# Nanobody substitutions against a Verrucomicrobiales heme-binding protein

The surface this nanobody covers combines a helical stretch with several loops, some rich in glycine. It belongs to a heme-binding protein from Verrucomicrobiales. All structures and effects on binding described here are computed predictions, not laboratory measurements.

Target: MKYLLIIPFLFWAGLAHGEENKNQFKVAERTFEVPSSWKVEKPSSRMRKAQYKNGKAEIVVFYFGAGSGGSVEANVDRWIGQFKEPKEKLSTKVEKVEVKKSKITTVSAKGTYMSGSPFGQKVPMPNYAMRAAIIECEGGPIFIKMTGPIDEVLSSAKSFDKAVRSGL

Starting nanobody: QLQLVESGGGLVQPGGSLRLSCEASGSTSSIRQTAWYRQAPGKQRELVAWISRRDVKVYADSVKGRFTISRDNAKNTVYLQMNSLRPEDTAIYYCAAQYTAGGEIKQHWGKGTPVTVSS

Computed backbone of the complex, before any changes:
Amino acid sequence: MKYLLIIPFLFWAGLAHGEENKNQFKVAERTFEVPSSWKVEKPSSRMRKAQYKNGKAEIVVFYFGAGSGGSVEANVDRWIGQFKEPKEKLSTKVEKVEVKKSKITTVSAKGTYMSGSPFGQKVPMPNYAMRAAIIECEGGPIFIKMTGPIDEVLSSAKSFDKAVRSGL
Amino acid sequence: QLQLVESGGGLVQPGGSLRLSCEASGSTSSIRQTAWYRQAPGKQRELVAWISRRDVKVYADSVKGRFTISRDNAKNTVYLQMNSLRPEDTAIYYCAAQYTAGGEIKQHWGKGTPVTVSS
Repeated sequence: MKYLLIIPFLFWAGLAHGEENKNQFKVAERTFEVPSSWKVEKPSSRMRKAQYKNGKAEIVVFYFGAGSGGSVEANVDRWIGQFKEPKEKLSTKVEKVEVKKSKITTVSAKGTYMSGSPFGQKVPMPNYAMRAAIIECEGGPIFIKMTGPIDEVLSSAKSFDKAVRSGL
Repeated sequence: QLQLVESGGGLVQPGGSLRLSCEASGSTSSIRQTAWYRQAPGKQRELVAWISRRDVKVYADSVKGRFTISRDNAKNTVYLQMNSLRPEDTAIYYCAAQYTAGGEIKQHWGKGTPVTVSS
């Protein structure tokens, strides 16, 4: 019994690539819906659970699990510290809400964002904004951060908030 | 003019423990976060764990549950407690700090401390 096995190379490539739901990400056993305008990117580090681009804005998702990640306040401070300007000269806003028994802290900031790896070379990005969310849940907090030029971040703020709330 | 000195490395059997220390001196109040990295022979340097000023702690998946990062501010020292050591943990371990100087965010790396896990 001899079969000529024709390997469906093109089918395998298409199946491995095209079946991913690009409008969702899953983290901490929750499913989040994202706008179709957010283009999926390969995470640029092992610490990122998902990564997207929307125009020049970047959206990244972090999850460290139980016993890791620190407090909400410590992470807000760390995120504000990613800007060049001292905290007292930086335009920031911190908002706290509870939605479906989940506590969400949203951080907004505008200034010179210091882009790059934490222990590598930094590139100053003037006139940048951040909109970021910390979702407290069982198993540890979920972190979602959007950074980009001010106008793009502001115009994306409602869709960002909707995406954040979609996994509650 | 920040300085970082690692210590506590050495030879240990599989299943054993070591505690690494990273002592900072100089402009230590400007440190924003501190990390342990490691580099095995022939491999790229990889993150092991890091700790922020307000004790945000993050671990690589390969060490989670076995390694603990901590800080003693009175001694300007960051520790890495390494338990249940495996041969694949063999590497030079580096301490690195992100800090602010002259309005710039900069980095500083220690010289490293070798860890060998072998029978």

Residues are numbered sequentially along each chain, not by an antibody scheme. Each variant makes one substitution in the working design, the best binder so far.

## Gln107 to Ala

What's the verdict on Gln107 to Ala in CDR3?

Prediction: Favourable, with improved binding. Glutamine rests against target Phe119 and Gly120 and hydrogen-bonds to the Gly120 backbone. Alanine keeps only the Phe119 contact, but binder Trp109 now meets that residue and bonds to its backbone, perhaps because it has more room. Ala107 enters the working design.

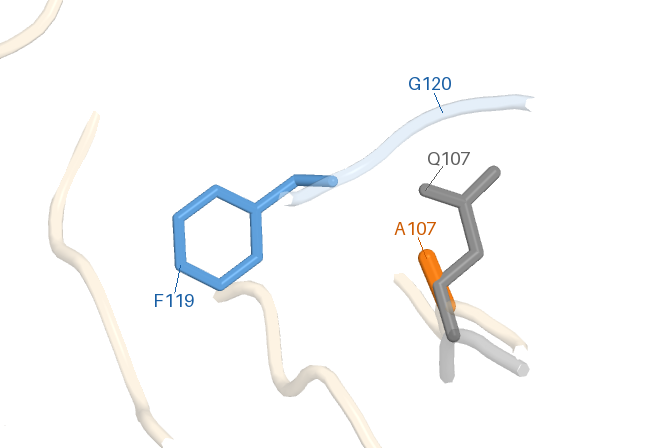
Gln107 to Ala, with the old side chain gray, the new one orange, and target Phe119 and Gly120 blue. Dashes in these pictures mark polar contacts in a single prediction; the text counts only contacts that most of the models share.

## Gln33 to Met

Would Gln33 to Met in CDR1 be expected to raise or lower binding?

Prediction: Raise it, most likely. Both side chains lie against target Phe119, and binder Trp50 now reaches it too. Nonpolar methionine probably suits the aromatic ring better than a polar amide does. Met33 is carried forward.

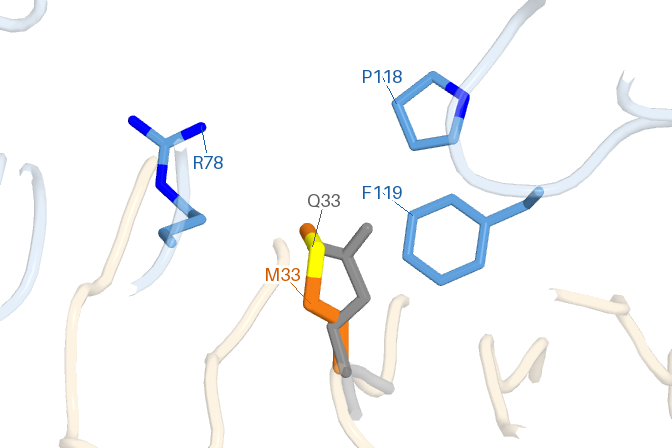
Gln33 to Met beside target Arg78, Pro118 and Phe119.

## Lys57 to Ile

Is Lys57 to Ile in CDR2 likely to make the binder stickier?

Prediction: No, likely about the same. Either residue forms a backbone-to-backbone hydrogen bond with target Gly69, which may explain why the side chain matters little. Lys57 stays.

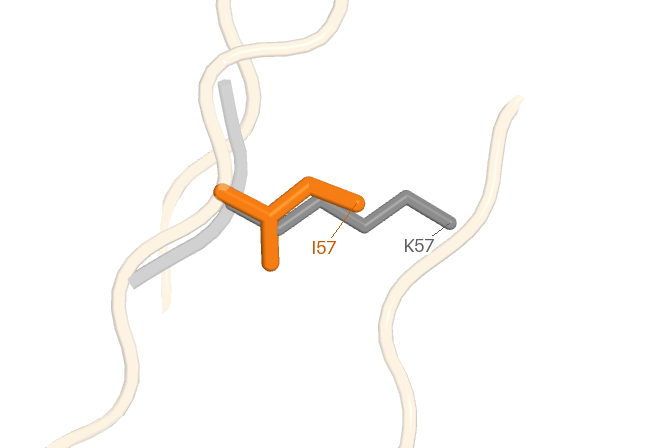
Lys57 to Ile, with no target residue near enough to draw.

## Val56 to Asn

How does Val56 to Asn in CDR2 fare?

Prediction: Very unfavourably, with much weaker binding. Valine nestles against target Gly69, Ala74 and Asn75, whereas the variant cannot be placed reliably on the target. Burying a polar amide in this snug spot may be costly. Val56 is retained.

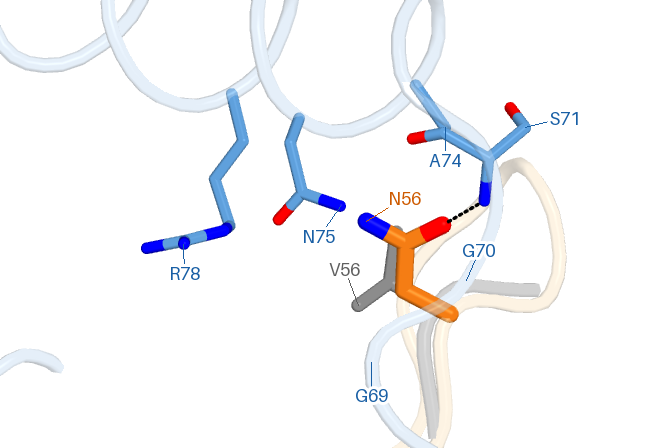
Val56 to Asn among target Gly69, Ala74, Asn75 and their neighbours.

## Arg54 to Ser

Relative to the working design, would Arg54 to Ser in CDR2 raise or lower binding?

Prediction: Lower it, most likely. Arginine lies along Glu73, Ala74 and Asp77 of the target helix, forming a salt bridge with Asp77. Serine reaches only Ala74, touching it and bonding to its backbone. Elsewhere, binder Val56 gains contact with target Arg78, while binder Trp50 loses target Phe119. Serine seems too short to cover the helix, and Arg54 stays.

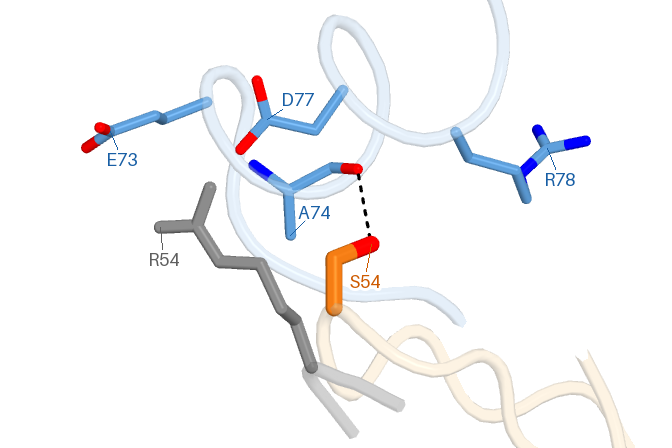
Arg54 to Ser with target Glu73, Ala74, Asp77 and Arg78.

## Val58 to Lys

Is Val58 to Lys in CDR2 likely to make the binder stickier toward the target?

Prediction: No, likely far less sticky. Valine sits against target Phe64, and with lysine no dependable binding arrangement emerges. A long, charged side chain probably fits this hydrophobic patch poorly. Val58 remains.

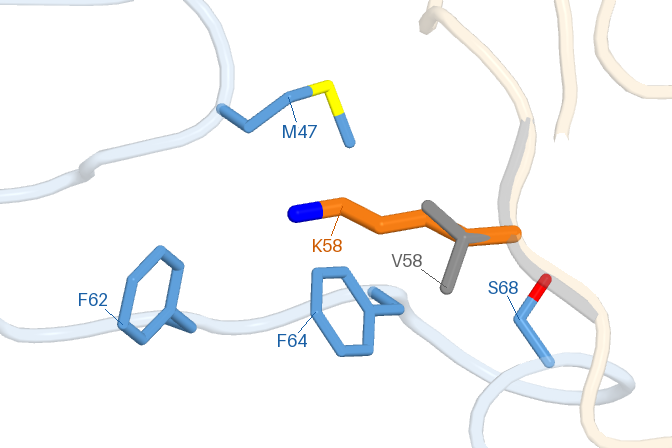
Val58 to Lys, overlaid on the earlier design's pose, with target Met47, Phe62, Phe64 and Ser68.

## Arg54 to Met

What's the verdict on Arg54 to Met?

Prediction: Neutral, with binding essentially unchanged. Methionine still covers target Ala74 and Asp77, though the salt bridge and Glu73 contact go, as does binder Trp50's contact with target Phe119. Reach along the helix appears to matter more than charge. The working design keeps arginine.

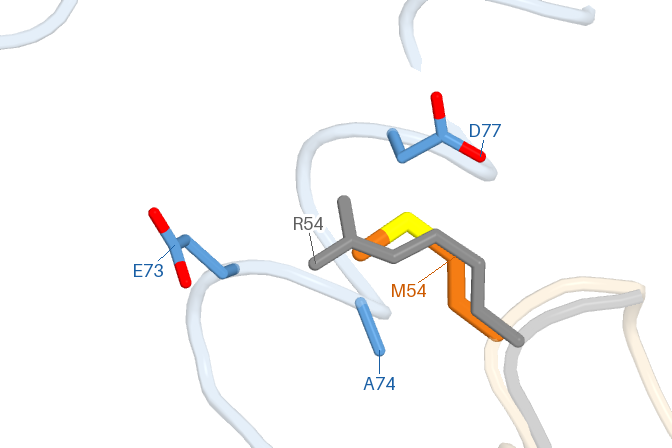
Arg54 to Met alongside target Glu73, Ala74 and Asp77.

## Ala35 to Lys

Should Ala35 to Lys in CDR1 raise or lower binding?

Prediction: Lower it sharply, most likely. Alanine's methyl group meets target Phe119, while the lysine variant finds no convincing fit. Lysine presumably crowds the space the ring needs and brings charge into nonpolar surroundings. Ala35 stays.

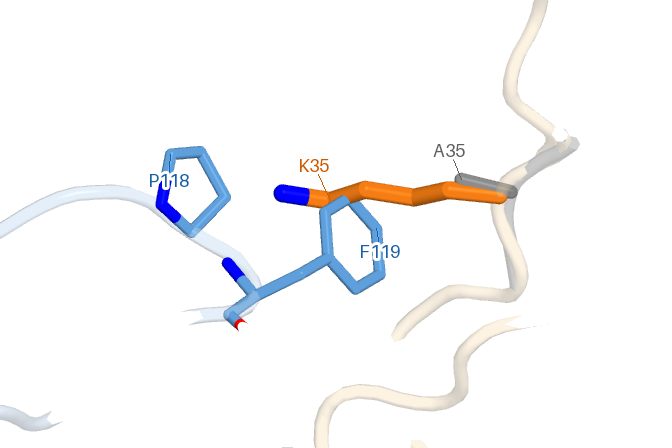
Ala35 to Lys, overlaid on the earlier design's pose, with target Pro118 and Phe119.

## Tyr59 to Gly

Is Tyr59 to Gly in CDR2 likely to give a stickier binder?

Prediction: No, likely much less sticky. Tyrosine only grazes target Met47 and Ser68. Glycine still grazes Met47, and binder Trp50 loses target Phe119. These small changes do not explain so large a drop, though tyrosine may support the binder's own shape. It is retained.

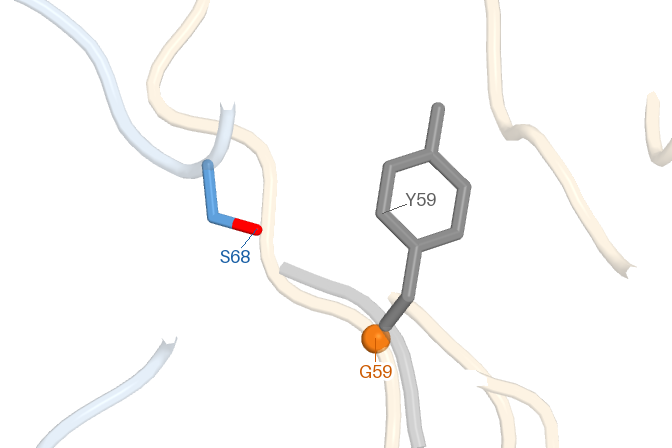
Tyr59 to Gly near target Ser68.

## Ala35 to Tyr

What's the verdict on Ala35 to Tyr?

Prediction: Strongly unfavourable, with far weaker binding. Tyrosine gives up alanine's contact with target Phe119 and merely brushes Pro118. Binder Met33 trades Phe119 for target Arg78, binder Trp50 also loses Phe119, and binder Gln98 loses its bond to Pro118. As with lysine, bulk seems to shut the ring out of its pocket. Alanine remains.

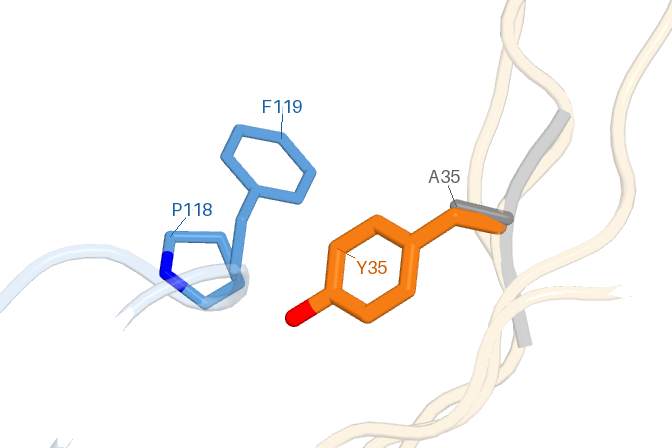
Ala35 to Tyr beside target Pro118 and Phe119.

## Arg54 to Leu

Would Arg54 to Leu be expected to raise or lower binding?

Prediction: Neither; binding likely stays about level. Like methionine, leucine holds target Ala74 and Asp77 without the salt bridge or Glu73 contact. Binder Tyr59 gains a backbone hydrogen bond to target Ser68, and binder Trp50 loses target Phe119. A sizeable nonpolar side chain again seems sufficient, but with no advantage, Arg54 stays.

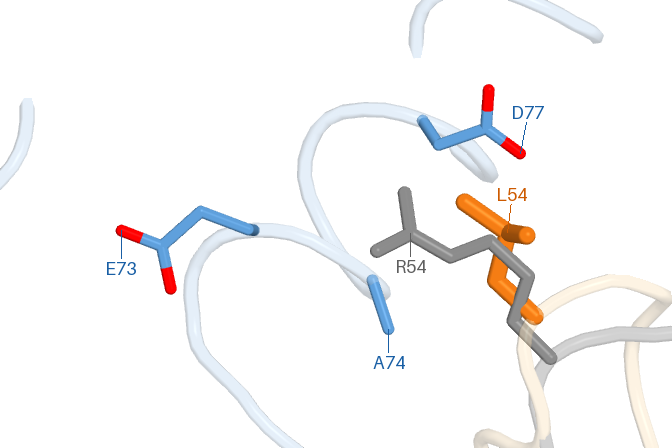
Arg54 to Leu with target Glu73, Ala74 and Asp77.

## Gln98 to Tyr

Is Gln98 to Tyr in CDR3 likely to make the binder stickier?

Prediction: No, likely far less sticky. Glutamine hydrogen-bonds to the backbone of target Pro118 and leans on Phe119. With tyrosine, the binder's placement becomes uncertain, possibly because a rigid ring cannot reproduce that bond in the available space. Gln98 is kept.

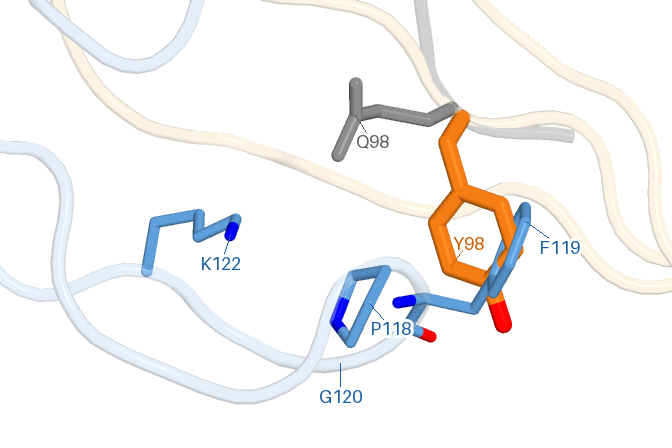
Gln98 to Tyr, overlaid on the earlier design's pose, with target Pro118, Phe119, Gly120 and Lys122.

## Thr34 to Met

How does Thr34 to Met in CDR1 fare?

Prediction: It is neutral, leaving binding much the same. Both residues make only glancing contact with target Phe119, suggesting that this side chain points away from the ring. Thr34 stays.

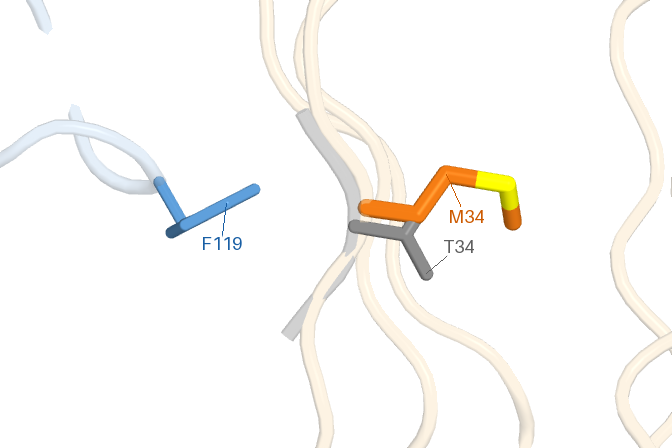
Thr34 to Met near target Phe119.

## Glu104 to Leu

Relative to the working design, would Glu104 to Leu in CDR3 raise or lower binding?

Prediction: Raise it, most likely. Glutamate forms a salt bridge with target Lys84, whereas leucine just brushes target Met114, so the contacts alone do not explain the gain. Exposed salt bridges often contribute little, and leucine may shed water more easily. Leu104 joins the working design.

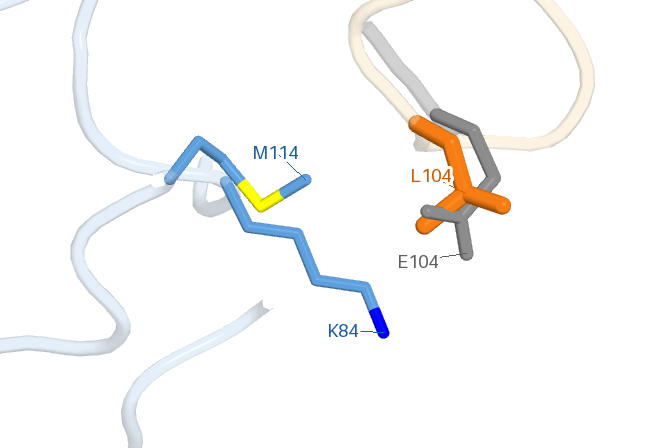
Glu104 to Leu with target Lys84 and Met114.

## Arg32 to Asn

Is Arg32 to Asn in CDR1 likely to give a stickier binder?

Prediction: No, likely less sticky. Arginine rests on target Gly81 and hydrogen-bonds to its backbone. Asparagine makes no lasting contact, probably because it cannot reach the helix. Arg32 remains.

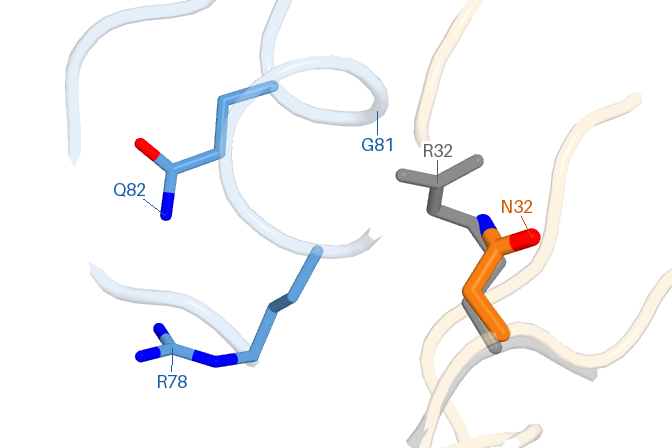
Arg32 to Asn with target Arg78, Gly81 and Gln82.

## Ala107 to Glu

What's the verdict on Ala107 to Glu?

Prediction: Very unfavourable, with much weaker binding. Alanine touches target Phe119, but glutamate yields no trustworthy model of the complex. Since the similarly sized glutamine is accommodated in the starting design, negative charge is the likelier problem than bulk alone. Ala107 stays.

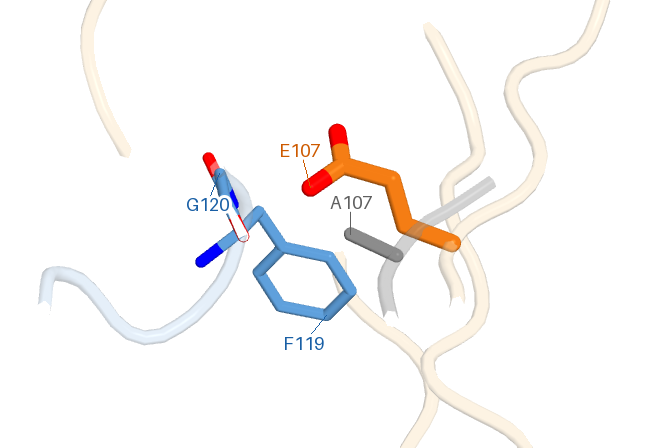
Ala107 to Glu beside target Phe119 and Gly120.

## Asp55 to Gly

Should Asp55 to Gly in CDR2 raise or lower binding?

Prediction: Lower it, most likely. Aspartate's faint contact with target Gly70 disappears, as does a separate salt bridge between binder Glu46 and target Arg46. Glycine may loosen the CDR2 loop and shift how the binder sits. Asp55 is retained.

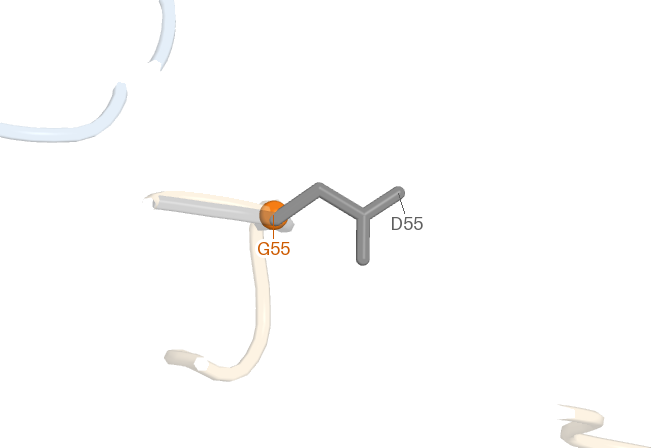
Asp55 to Gly, with no target residue close enough to show.

## The resulting design

The best design combines Gln107 to Ala, Gln33 to Met and Glu104 to Leu. It is predicted to bind far better than the start, with moderate confidence in the modelled interface.

Final nanobody: QLQLVESGGGLVQPGGSLRLSCEASGSTSSIRMTAWYRQAPGKQRELVAWISRRDVKVYADSVKGRFTISRDNAKNTVYLQMNSLRPEDTAIYYCAAQYTAGGLIKAHWGKGTPVTVSS

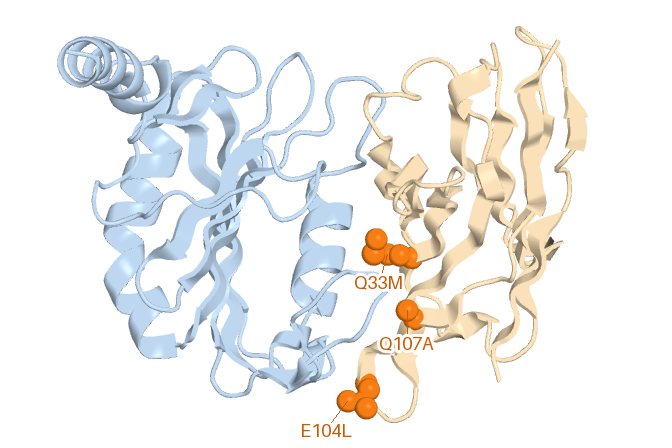
The whole complex, with the target pale blue, the binder pale orange, and side chains that differ from the start as orange spheres.

## What does this target want from a binder?

The predictions favour a largely nonpolar pocket around target Phe119, lined by binder Met33, Ala35, Tyr37, Ala96, Gln98, Ala107 and Trp109. They prefer small side chains at 35 and 107, methionine over glutamine at 33, and glutamine at 98 to bond with the target's backbone. Nearby at 104, leucine is preferred to glutamate.

In CDR2, they favour compact hydrophobic residues at 56 and 58, facing target Ala74 and Phe64 respectively. Along the target helix they reward reach: arginine at binder position 32, and arginine, methionine or leucine at 54. Positions 34 and 57 tolerate the substitutions tried.

The changes to avoid in the binder, as modelled, are bulk at 35, tyrosine at 98, asparagine at 32 or 56, serine at 54, lysine at 58 and glutamate at 107. Glycine at 55 or 59 is also disfavoured, so a residue with little target contact is not necessarily dispensable.